The starting design is an antibody Fv that sits mainly on the loops of its target, the protein with UniProt accession O27280.

Target sequence: MDSMNVPEVLEIKRIVEESESVKTFIFSWDFRREVRPGQFVMVWDFRDEKPMSVSLIDPVRSEIGISIRRVGEFTDRVHGLSEGDLLGIRGPYGRGFELMGRDILLVGGGIGMAPLAALADEATARGMRVDALVAARTADELLFLDRLEAAGVNISTCTDDGSCGFKGFAHERLLTLEENHDMAAVCGPEPMMFQVMRILDERDVPAQLSLERYMKCAVGICGQCCLDDTGFRVCAEGPVFWSQELSRVREFGRYRRDPAGRRVPW

Starting design: VH: QVQLQQSGPGLVKPSQTLSLTCAISGDSVSSDSAAWNWIRQSPSRGLEWLGRTYYTSKWYNDYAVSVKSRITINPDTSKNQFSLQLNSVTPEDTAVYYCAREYPGDYYGMDVWGQGTLVTVSS VL: QSVLTQPPSASGTPGQRVTISCSGSSSNIGNYYVYWYQQLPGTAPKLLIYGNDQRPSGVPDRFSGSKSGTSASLAITGLQAEDEADYYCQSYDSSLSGYVFGGGTKLTVL

Here is the predicted structure of the unmutated complex.
């Protein structure tokens, strides 16, 4: 059995408070193991295990960061931890983002900016021009703005309530933005991603989107992360998909399935 | 600029200990960003990683499984060097031995190599 | 016998494109970064590619690396006489808990 399939117990080296509801937990990491923006890890608090996207990839300091939004019992417990406390990490898993061309657009909603922040760092290190549309419900929930600015990313913001930047949804702001990108990377609430994908498809901008589904094994065996229509496993064939792959998936953006497999609306 | 200068005997008798030293200039053996490696090269085996030593909060060693029972790599901070000892050698240990810096961290590869030392194991 | 498999030789004429393959497994190339080293005759290896496809400062952009699944490739475009050397891929192997090298490819420039 490959050692990446067994949780490694790691000490929390540093905690960054990104917002009132989001913290980034930073760990020392062995950078002989490949890690790509858009991949995920399974975080184990010795009771439950949940998938989390990698938000920081820093080979110079040998650090990896995982950003976690407080949304329930598991994340409440993890948010209660301090530097020096332990978490189990297994992975990374999944297919990460692929960079192409010289100009990339990032569209992130809420915690969906976490994997895109990692991608922005890589894209700027490779000399690409990076534009980011950062969306949230309120100004207090906009993530990674200072980090993106320090990396030289050109930032546009939107908030549902208009407290910062454009008032409205990400896809509405996108219609007012420059159309000349070689590719786009999108991550956030699935209804947002669906609307953004439609606009990008009409503009002939190749887009990659990061999906979230219920996961148990994370290695493609149990089938809990499968998409309707195609049978793609989000943990193995994704979580990052090209828009062309998703355009054939009737489920995407329209409904989801709970852990019992029932269709529920977004 | 960082340079690695190797020294040690080129002939070792079977069953004895191979001992080589790598002197560092332009960097510190105790740098918390570097790891100090030994690699050997022979016609029959090509390049073969033997092990490394590095310092973070304390000294650590990683050794190749194939030689783990016979190898020791030691830093010497006072002389700014690190050594290789390989016990109980046989003619199969005949090779050119290299030291190399891995810097910075584990991601960037072995950026500086010593000049190489041919060690022949023969009676 | 090397953990990573390379063709023992490759050749090309000046100006051509040459590729050198490196085959491994999920215990190495599939999950770990790939590095390439150039070794000119009578010299120590020199780092050519790190992190699958990144070049250190001073390495010409006609050298490029790539990775797909459990295989990696080094491409050399605009081949020059000075490129005649041995080329080695390298990765980490989790089952051996150590660095592993390919058997090397001798590149001849005709």
């Amino acid at each position: 059995m490959d050692s990446m399939n067994v949780p490694e117990v790691l000490e929390i080296k540093r905690i960054v408070e990104e917002s009132e509801s989001v913290k980034t937990f930073i760990f020392s990491w062995d950078f002989r193991r490949e890690v790509r923006p858009g991949q995920f890890v399974m975080v184990w608090d010795f009771r439950d295990e949940k998938p989390m996207s990698v938000s920081l990839i820093d080979p110079v300091r040998s650090e990896i960061g995982i950003s976690i939004r407080r949304v329930g019992e598991f994340t409440d417990r993890v948010h209660g931890l301090s530097e020096g406390d332990l978490l189990g990490i297994r992975g990374p898993y999944g297919r990460g983002f692929e960079l192409m061309g010289r100009d990339i657009l990032l569209v992130g909603g809420g915690i969906g900016m976490a994997p895109l922040a990692a991608l922005a760092d890589e894209a700027t290190a490779r000399g690409m021009r990076v534009d980011a549309l950062v969306a949230a419900r309120t100004a207090d929930e906009l993530l990674f703005l200072d980090r993106l600015e320090a990396a030289g990313v050109n930032i546009s913001t939107c908030t549902d309530d208009g407290s910062c930047g454009f008032k409205g949804f990400a896809h509405e702001r996108l219609l007012t933005l420059e159309e000349n990108h070689d590719m786009a990377a999108v991550c956030g609430p699935e209804p947002m991603m669906f609307q953004v994908m439609r606009i990008l498809d009409e503009r002939d901008v190749p887009a990659q989107l990061s999906l979230e589904r219920y996961m148990k094994c994370a290695v493609g065996i149990c089938g809990q992360c499968c998409l309707d229509d195609t049978g793609f496993r989000v943990c193995a064939e994704g979580p990052v998909f090209w828009s062309q792959e998703l355009s054939r998936v009737r489920e995407f953006g329209r409904y989801r399935r709970d852990p019992a497999g029932r269709r529920v609306p977004w | 600029q960082v340079q690695l200068q190797q020294s040690g005997p080129g002939l070792v008798k079977p069953s004895q200990t191979l001992s080589l030293t790598c002197a560092i200039s332009g960097d510190s053996v105790s740098s918390d960003s570097a790891a100090w490696n030994w690699i050997r090269q022979s016609p029959s085996r090509g390049l073969e990683w033997l092990g490394r030593t590095y310092y973070t909060s304390k000294w650590y060693n990683d050794y190749a499984v194939s030689v783990k029972s016979r190898i020791t790599i030691n830093p010497d901070t006072s002389k700014n060097q690190f050594s290789l000892q390989l016990n109980s050698v046989t003619p199969e240990d005949t090779a050119v031995y290299y030291c190399a810096r891995e810097y910075p961290g584990d991601y960037y590869g072995m950026d500086v190599w010593g000049q190489g030392t041919l060690v022949t194991v023969s009676s | 016998q090397s953990v990573l498999t390379q063709p023992p030789s490759a050749s090309g004429t000046p100006g051509q494109r040459v590729t050198i393959s490196c085959s491994g497994s999920s215990s190495n190339i599939g999950n770990y970064y790939v590095y390439w080293y150039q070794q000119l005759p009578g010299t120590a290896p020199k780092l050519l590619i790190y992190g699958n496809d990144q070049r250190p400062s001073g390495v010409p952009d006609r050298f490029s690396g790539s990775k797909s699944g459990t295989s990696a490739s080094l491409a050399i475009t605009g081949l020059q006489a000075e490129d005649e050397a041995d080329y080695y891929c390298q990765s980490y192997d989790s089952s051996l808990s150590g660095y592993v090298f390919g058997g090397g490819t001798k590149l001849t420039v005709l």

Numbering is sequential along each chain. Light Tyr33 lies along target Phe31 to Val35, hydrogen bonding to the backbone, while light Tyr32, Tyr92 and Tyr99 gather around target Arg32. Salt bridges join light Lys67 to target Glu34 and light Asp53 to target Arg126. Heavy Tyr107 and Tyr108 cover the target's Pro59 and Val60 patch.

All structures and binding changes here come from a model's predictions of each variant's interface, not from measurement.

## Candidate 1

Problem: Light Asn31 touches target Met4 and bonds to the Glu34 backbone; light Asp53 pairs with target Arg126, which light Gln54 grazes. What does light N31S + D53E + Q54R do?

Solution: It is expected to reduce affinity sharply. The pose shifts, light Ser31 loses target Met4, and light Glu53 keeps the salt bridge but nears target Glu122. Repulsion between these acids may contribute.

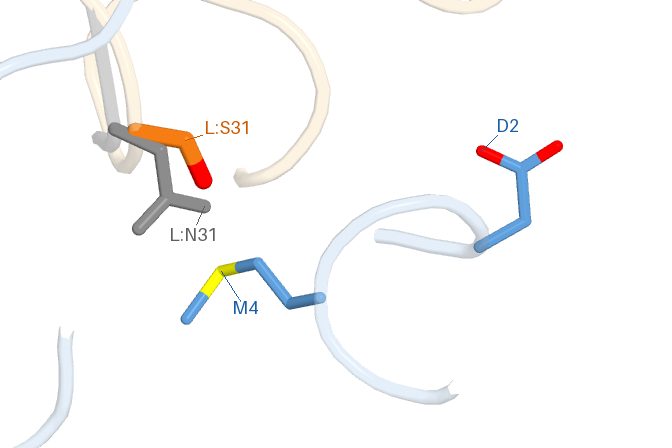
Light N31S near target Asp2 and Met4, with the old side chain gray, the new one orange and target residues blue. Here and below, any dashes link polar atoms that lie close in one sampled model; the text follows the consensus of the predictions, so the two can differ.

## Candidate 2

Problem: How does light N31D + D53E fare, altering the same contacts with target Met4, Glu34 and Arg126?

Solution: It probably comes out behind in the prediction. Light Asp31 preserves the old contacts. Light Glu53 bridges to target Arg36 and Arg126, but its longer side chain again approaches Glu122, perhaps offsetting the gain.

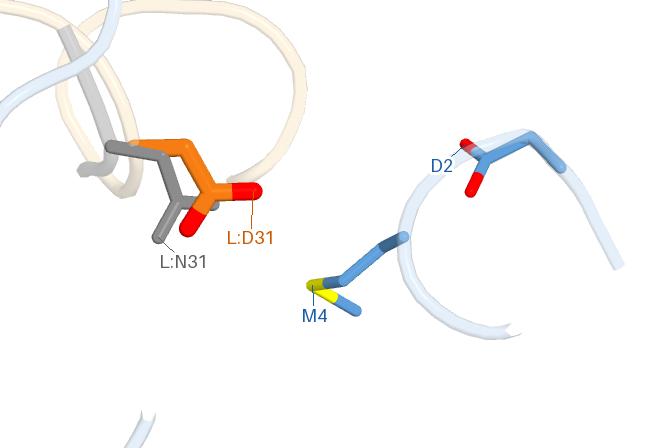
Light N31D beside target Asp2 and Met4.

## Candidate 3

Problem: Heavy Thr56 has no stable target contact, and light Asn31 meets target Met4 and Glu34. What follows from heavy T56R + light N31S?

Solution: The pair is expected to enhance affinity slightly and enters the working design. Heavy Arg56 finds no steady partner, and light Ser31 keeps only the backbone bond. The contacts do not explain the gain.

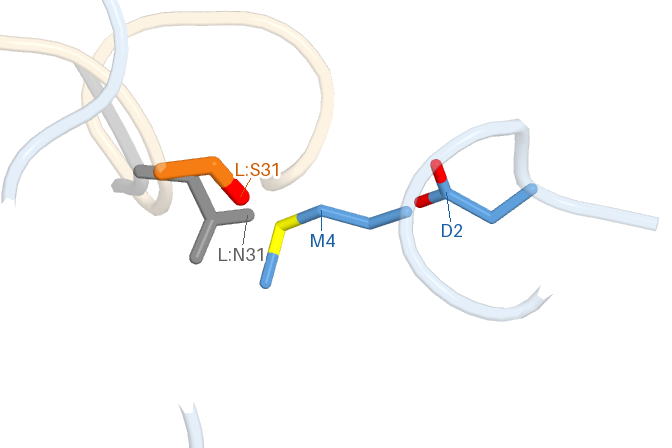
Light N31S with target Asp2 and Met4.

## Candidate 4

Problem: Heavy Arg56 is unengaged, light Asp53 pairs with target Arg126, and light Gln54 brushes it. What about heavy R56T + light D53N + light Q54W?

Solution: This candidate comes out behind in the prediction. Light Trp54 rests against target Ala125 and Arg126, and heavy Tyr107 gains target Phe31, but light Asn53 trades the salt bridge for a hydrogen bond. Losing that charge, or heavy Arg56, may outweigh the added packing.

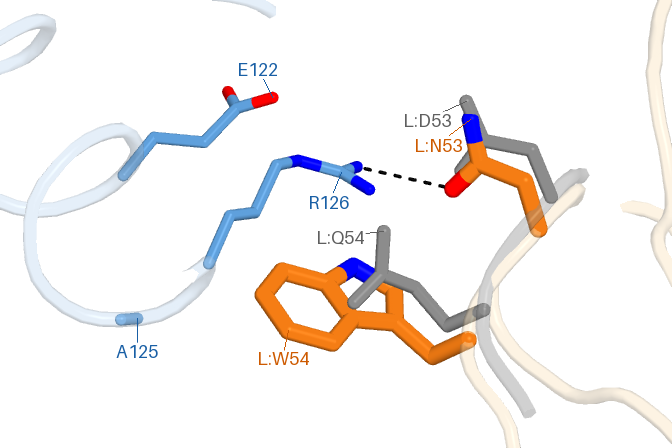
Light D53N + Q54W near target Glu122, Ala125 and Arg126.

## Candidate 5

Problem: Heavy R56T + light Q54E replaces the unengaged arginine and the glutamine bordering target Arg126. How does binding respond?

Solution: A large reduction in affinity is expected. The model cannot place the antibody reliably, so no contact can be blamed.

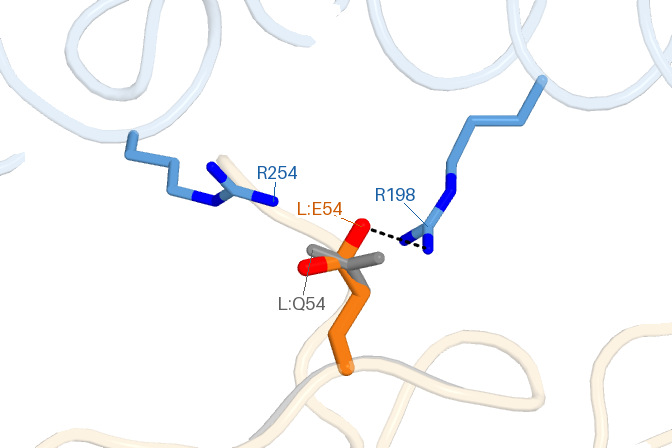
Light Q54E near target Arg198 and Arg254, with the old binder laid onto the new pose.

## Candidate 6

Problem: Light Ser94 skims target Asp2 and Ser3, while heavy Arg56 has no partner. Where does heavy R56T + light S94D land?

Solution: It falls behind in the prediction, although light Asp94 hydrogen bonds to target Ser3. Candidates 4 to 6 all remove heavy Arg56, which could be a shared cost, but none isolates it.

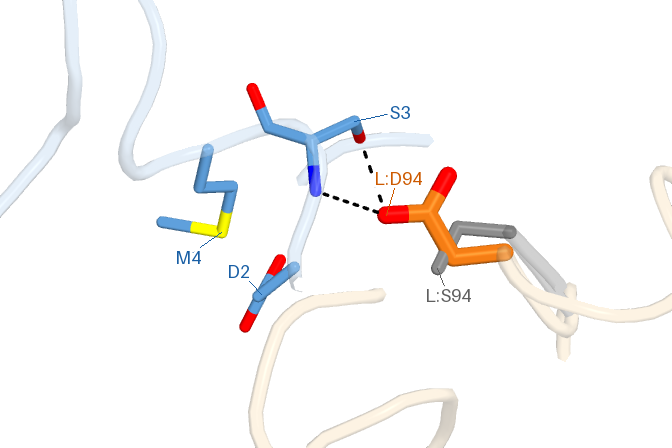
Light S94D beside target Asp2, Ser3 and Met4.

## Candidate 7

Problem: Heavy Gly105 grazes target Pro59 and Ser62. Light Ser31 bonds to target Glu34, light Tyr33 spans target Phe31 to Val35, and light Gln54 borders target Arg126. What happens with heavy G105L + light S31R + light Y33V + light Q54E?

Solution: The prediction puts it far behind, with no dependable binding pose. Valine probably cannot replace the tyrosine's broad ring and hydroxyl, though the other substitutions may share responsibility.

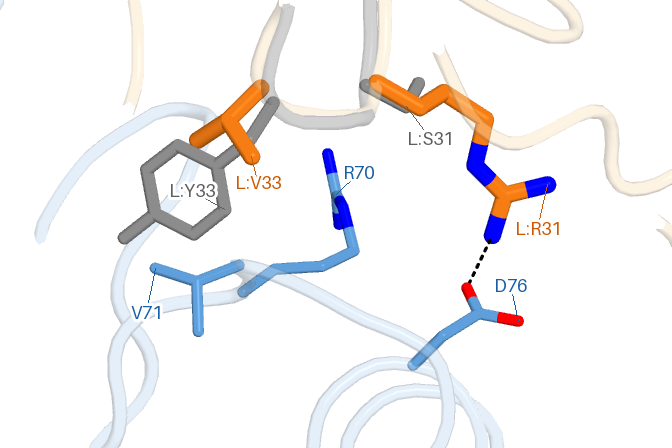
Light S31R + Y33V near target Arg70, Val71 and Asp76, with the old binder laid onto the new pose.

## Candidate 8

Problem: Heavy Arg56 is unengaged. Only glancing contacts link heavy Asp62 to target Arg32, heavy Gly105 to target Pro59 and Ser62, light Gln54 to target Arg126, and light Ser94 to target Asp2 and Ser3. What does heavy R56E + D62E + G105R with light Q54R + S94N do?

Solution: It is expected to enhance affinity and becomes the working design. Heavy Glu62 forms a salt bridge with target Arg32, plausibly through its longer reach. Light Asn94 hydrogen bonds to target Ser3, and light Arg54 lies against target Arg126 despite their like charges. Heavy Glu56 and Arg105 make no lasting contact. No single substitution can take the credit.

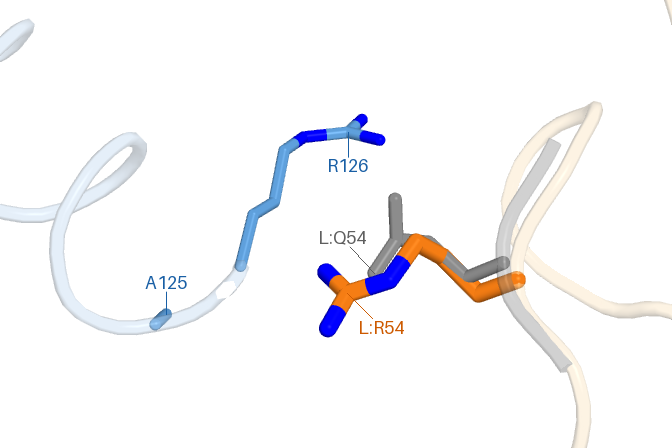
Light Q54R beside target Ala125 and Arg126.

## Candidate 9

Problem: Heavy Arg52 sits near the similarly charged target Arg32, and heavy Glu56 lacks a partner. How does heavy R52H + E56T compare?

Solution: It comes out slightly behind in the prediction. Heavy His52 hardly reaches target Arg32, and heavy Thr56 is unengaged. Removing an apparent repulsion brings no net benefit, for reasons the contacts leave unclear.

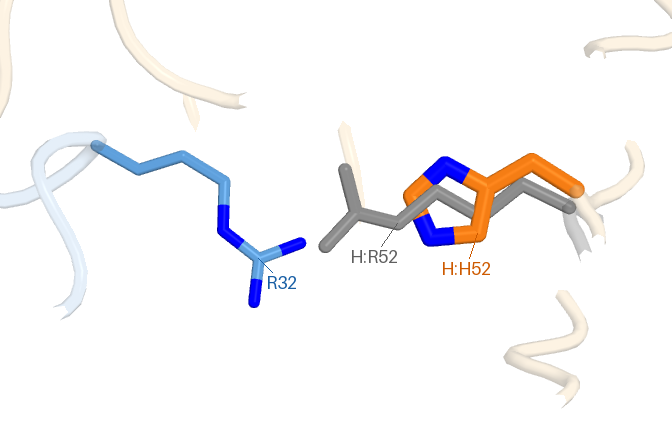
Heavy R52H beside target Arg32.

## Candidate 10

Problem: Light Ser31 now meets target Met4 as well as Glu34. Heavy Asn61, heavy Tyr103 and light Tyr35 have no firm target contacts. What comes of heavy N61Y + Y103F with light S31D + Y35W?

Solution: The set edges ahead in the prediction and is carried forward. Light Trp35 reaches target Arg32, and heavy Pro104 settles against target Val60. Light Asp31 keeps the existing contacts, while heavy Tyr61 and Phe103 add none. Tryptophan's larger ring may suit the arginine's flat, charged end, though its effect is not isolated.

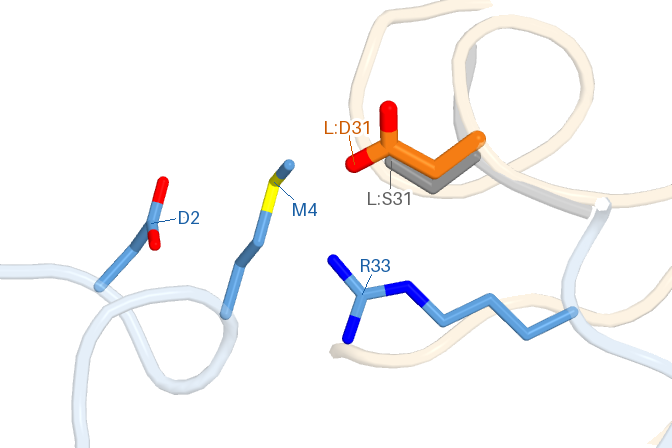
Light S31D near target Asp2, Met4 and Arg33.

## Candidate 11

Problem: Heavy Ser33 skims target Val60, heavy Glu56 now brushes target Ser28, and heavy Phe103 is unengaged. What is the effect of heavy S33T + E56T + F103Y?

Solution: Predicted affinity is about the same, so the working design stays. Heavy Thr33 still only skims target Val60, and the other two find no partner, suggesting that these positions are peripheral.

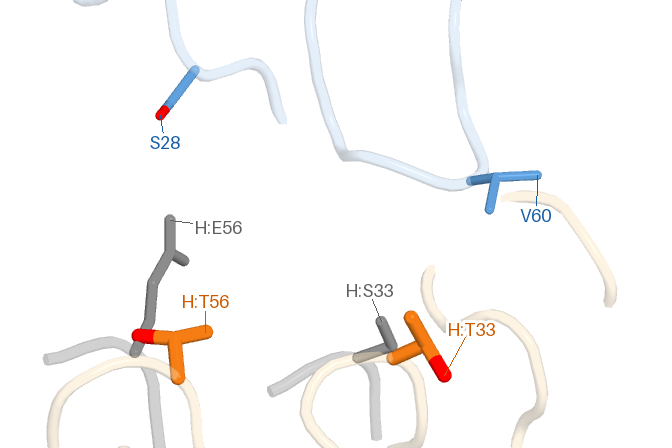
Heavy S33T + E56T with target Ser28 and Val60.

## Candidate 12

Problem: Heavy Glu56 borders target Ser28, and light Asp31 meets target Met4 and Glu34. How does heavy E56T + light D31S fare?

Solution: It comes out roughly level in the prediction. Heavy Thr56 is unengaged, light Ser31 keeps both contacts, and light Tyr32 and Asn94 also reach target Met4. The extra packing apparently adds little.

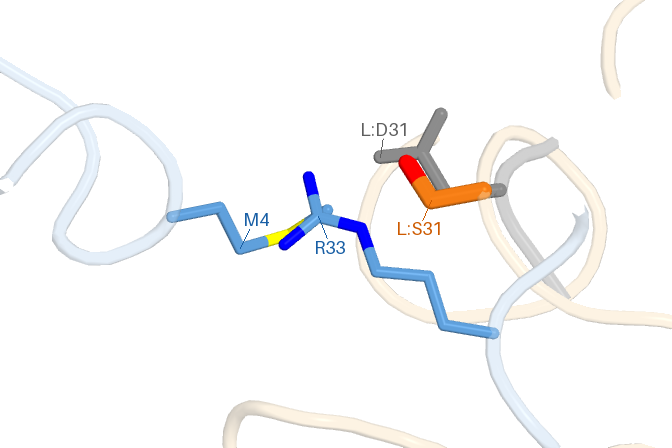
Light D31S beside target Met4 and Arg33.

## Candidate 13

Problem: Light Arg54 hydrogen bonds to the target Ala125 backbone and rests on Arg126. What does the charge reversal light R54E do?

Solution: Affinity is expected to stay about the same. Light Glu54 forms a salt bridge with target Arg126, light Asp31 gains one with target Arg33, and light Asn94 switches from target Ser3 to Asp2. These gains may balance the lost packing and hydrogen bonds. Glutamate is tolerated here, so its role in candidates 5 and 7 may depend on context.

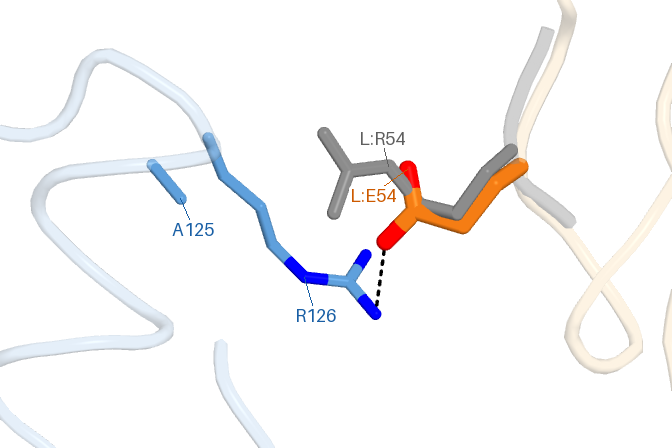
Light R54E beside target Ala125 and Arg126.

## Candidate 14

Problem: Light Asp31 touches target Met4 and bonds to the Glu34 backbone. What happens with the nonpolar substitution light D31V?

Solution: The prediction hardly moves. Light Val31 loses target Met4 but retains the backbone bond, which needs no particular side chain and may explain the tolerance.

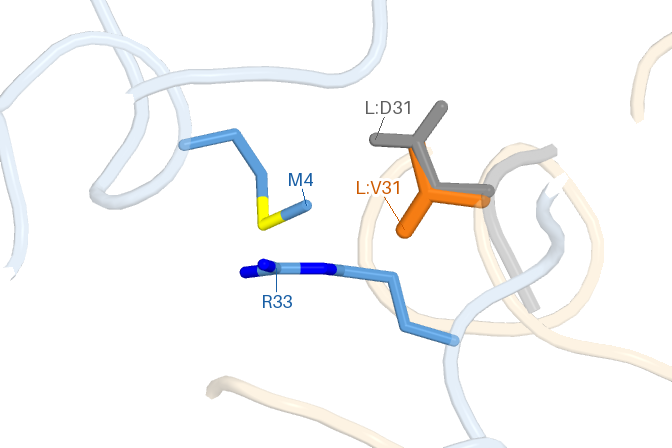
Light D31V near target Met4 and Arg33.

## Candidate 15

Problem: Heavy Glu56 lightly touches target Ser28. What does heavy E56T do alone?

Solution: Expected affinity is essentially unchanged. Heavy Thr56 has no stable contact, so the glancing touch on target Ser28 seems dispensable.

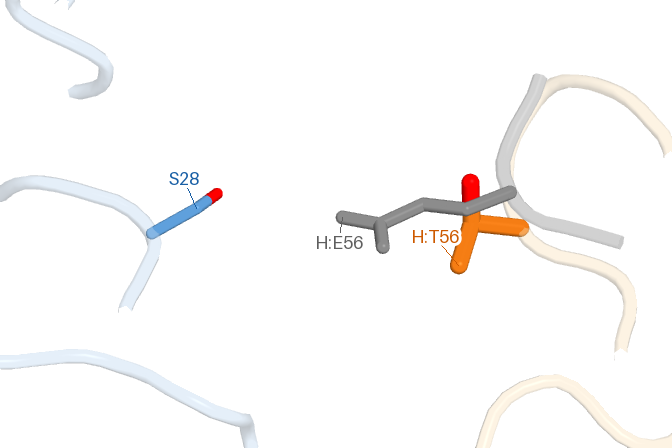
Heavy E56T near target Ser28.

## The final design

Candidate 10 is the best overall and comes out far ahead of the start in the prediction. It carries heavy T56E + N61Y + D62E + Y103F + G105R and light N31D + Y35W + Q54R + S94N.

Final sequence: VH: QVQLQQSGPGLVKPSQTLSLTCAISGDSVSSDSAAWNWIRQSPSRGLEWLGRTYYESKWYYEYAVSVKSRITINPDTSKNQFSLQLNSVTPEDTAVYYCAREFPRDYYGMDVWGQGTLVTVSS VL: QSVLTQPPSASGTPGQRVTISCSGSSSNIGDYYVWWYQQLPGTAPKLLIYGNDRRPSGVPDRFSGSKSGTSASLAITGLQAEDEADYYCQSYDNSLSGYVFGGGTKLTVL

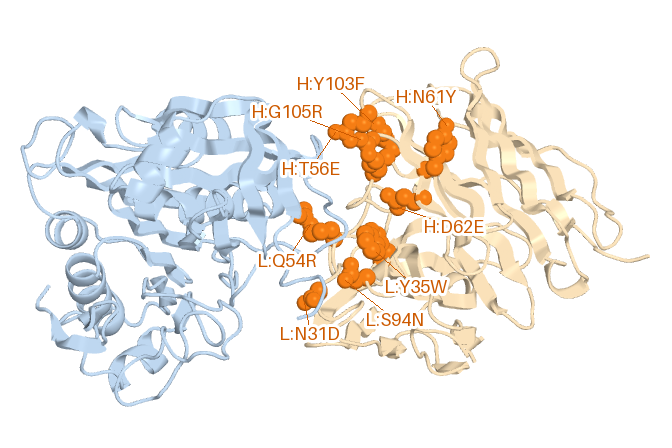
The final complex, with the target pale blue, the binder pale orange and side chains that differ from the start as orange spheres.

The predictions favor aromatic side chains around the target loop from Phe31 to Val35: light Tyr33 along it, and light Tyr32, Trp35, Tyr92 and Tyr99 against target Arg32. Opposite charges complete the site, with heavy Glu62 and Asp106 facing target Arg32, light Lys67 facing target Glu34, and light Asp53 facing target Arg126. The rings of heavy Pro104, Tyr107 and Tyr108 cover the target's nonpolar Pro59 and Val60.

In the final design, light 31 accepts aspartate, serine or valine, light 54 either charge, and heavy 56 glutamate or threonine. The predictions argue against shrinking light Tyr33, lengthening or neutralizing light Asp53 and, more weakly, replacing heavy Arg52 with histidine, though each warning rests on combined substitutions.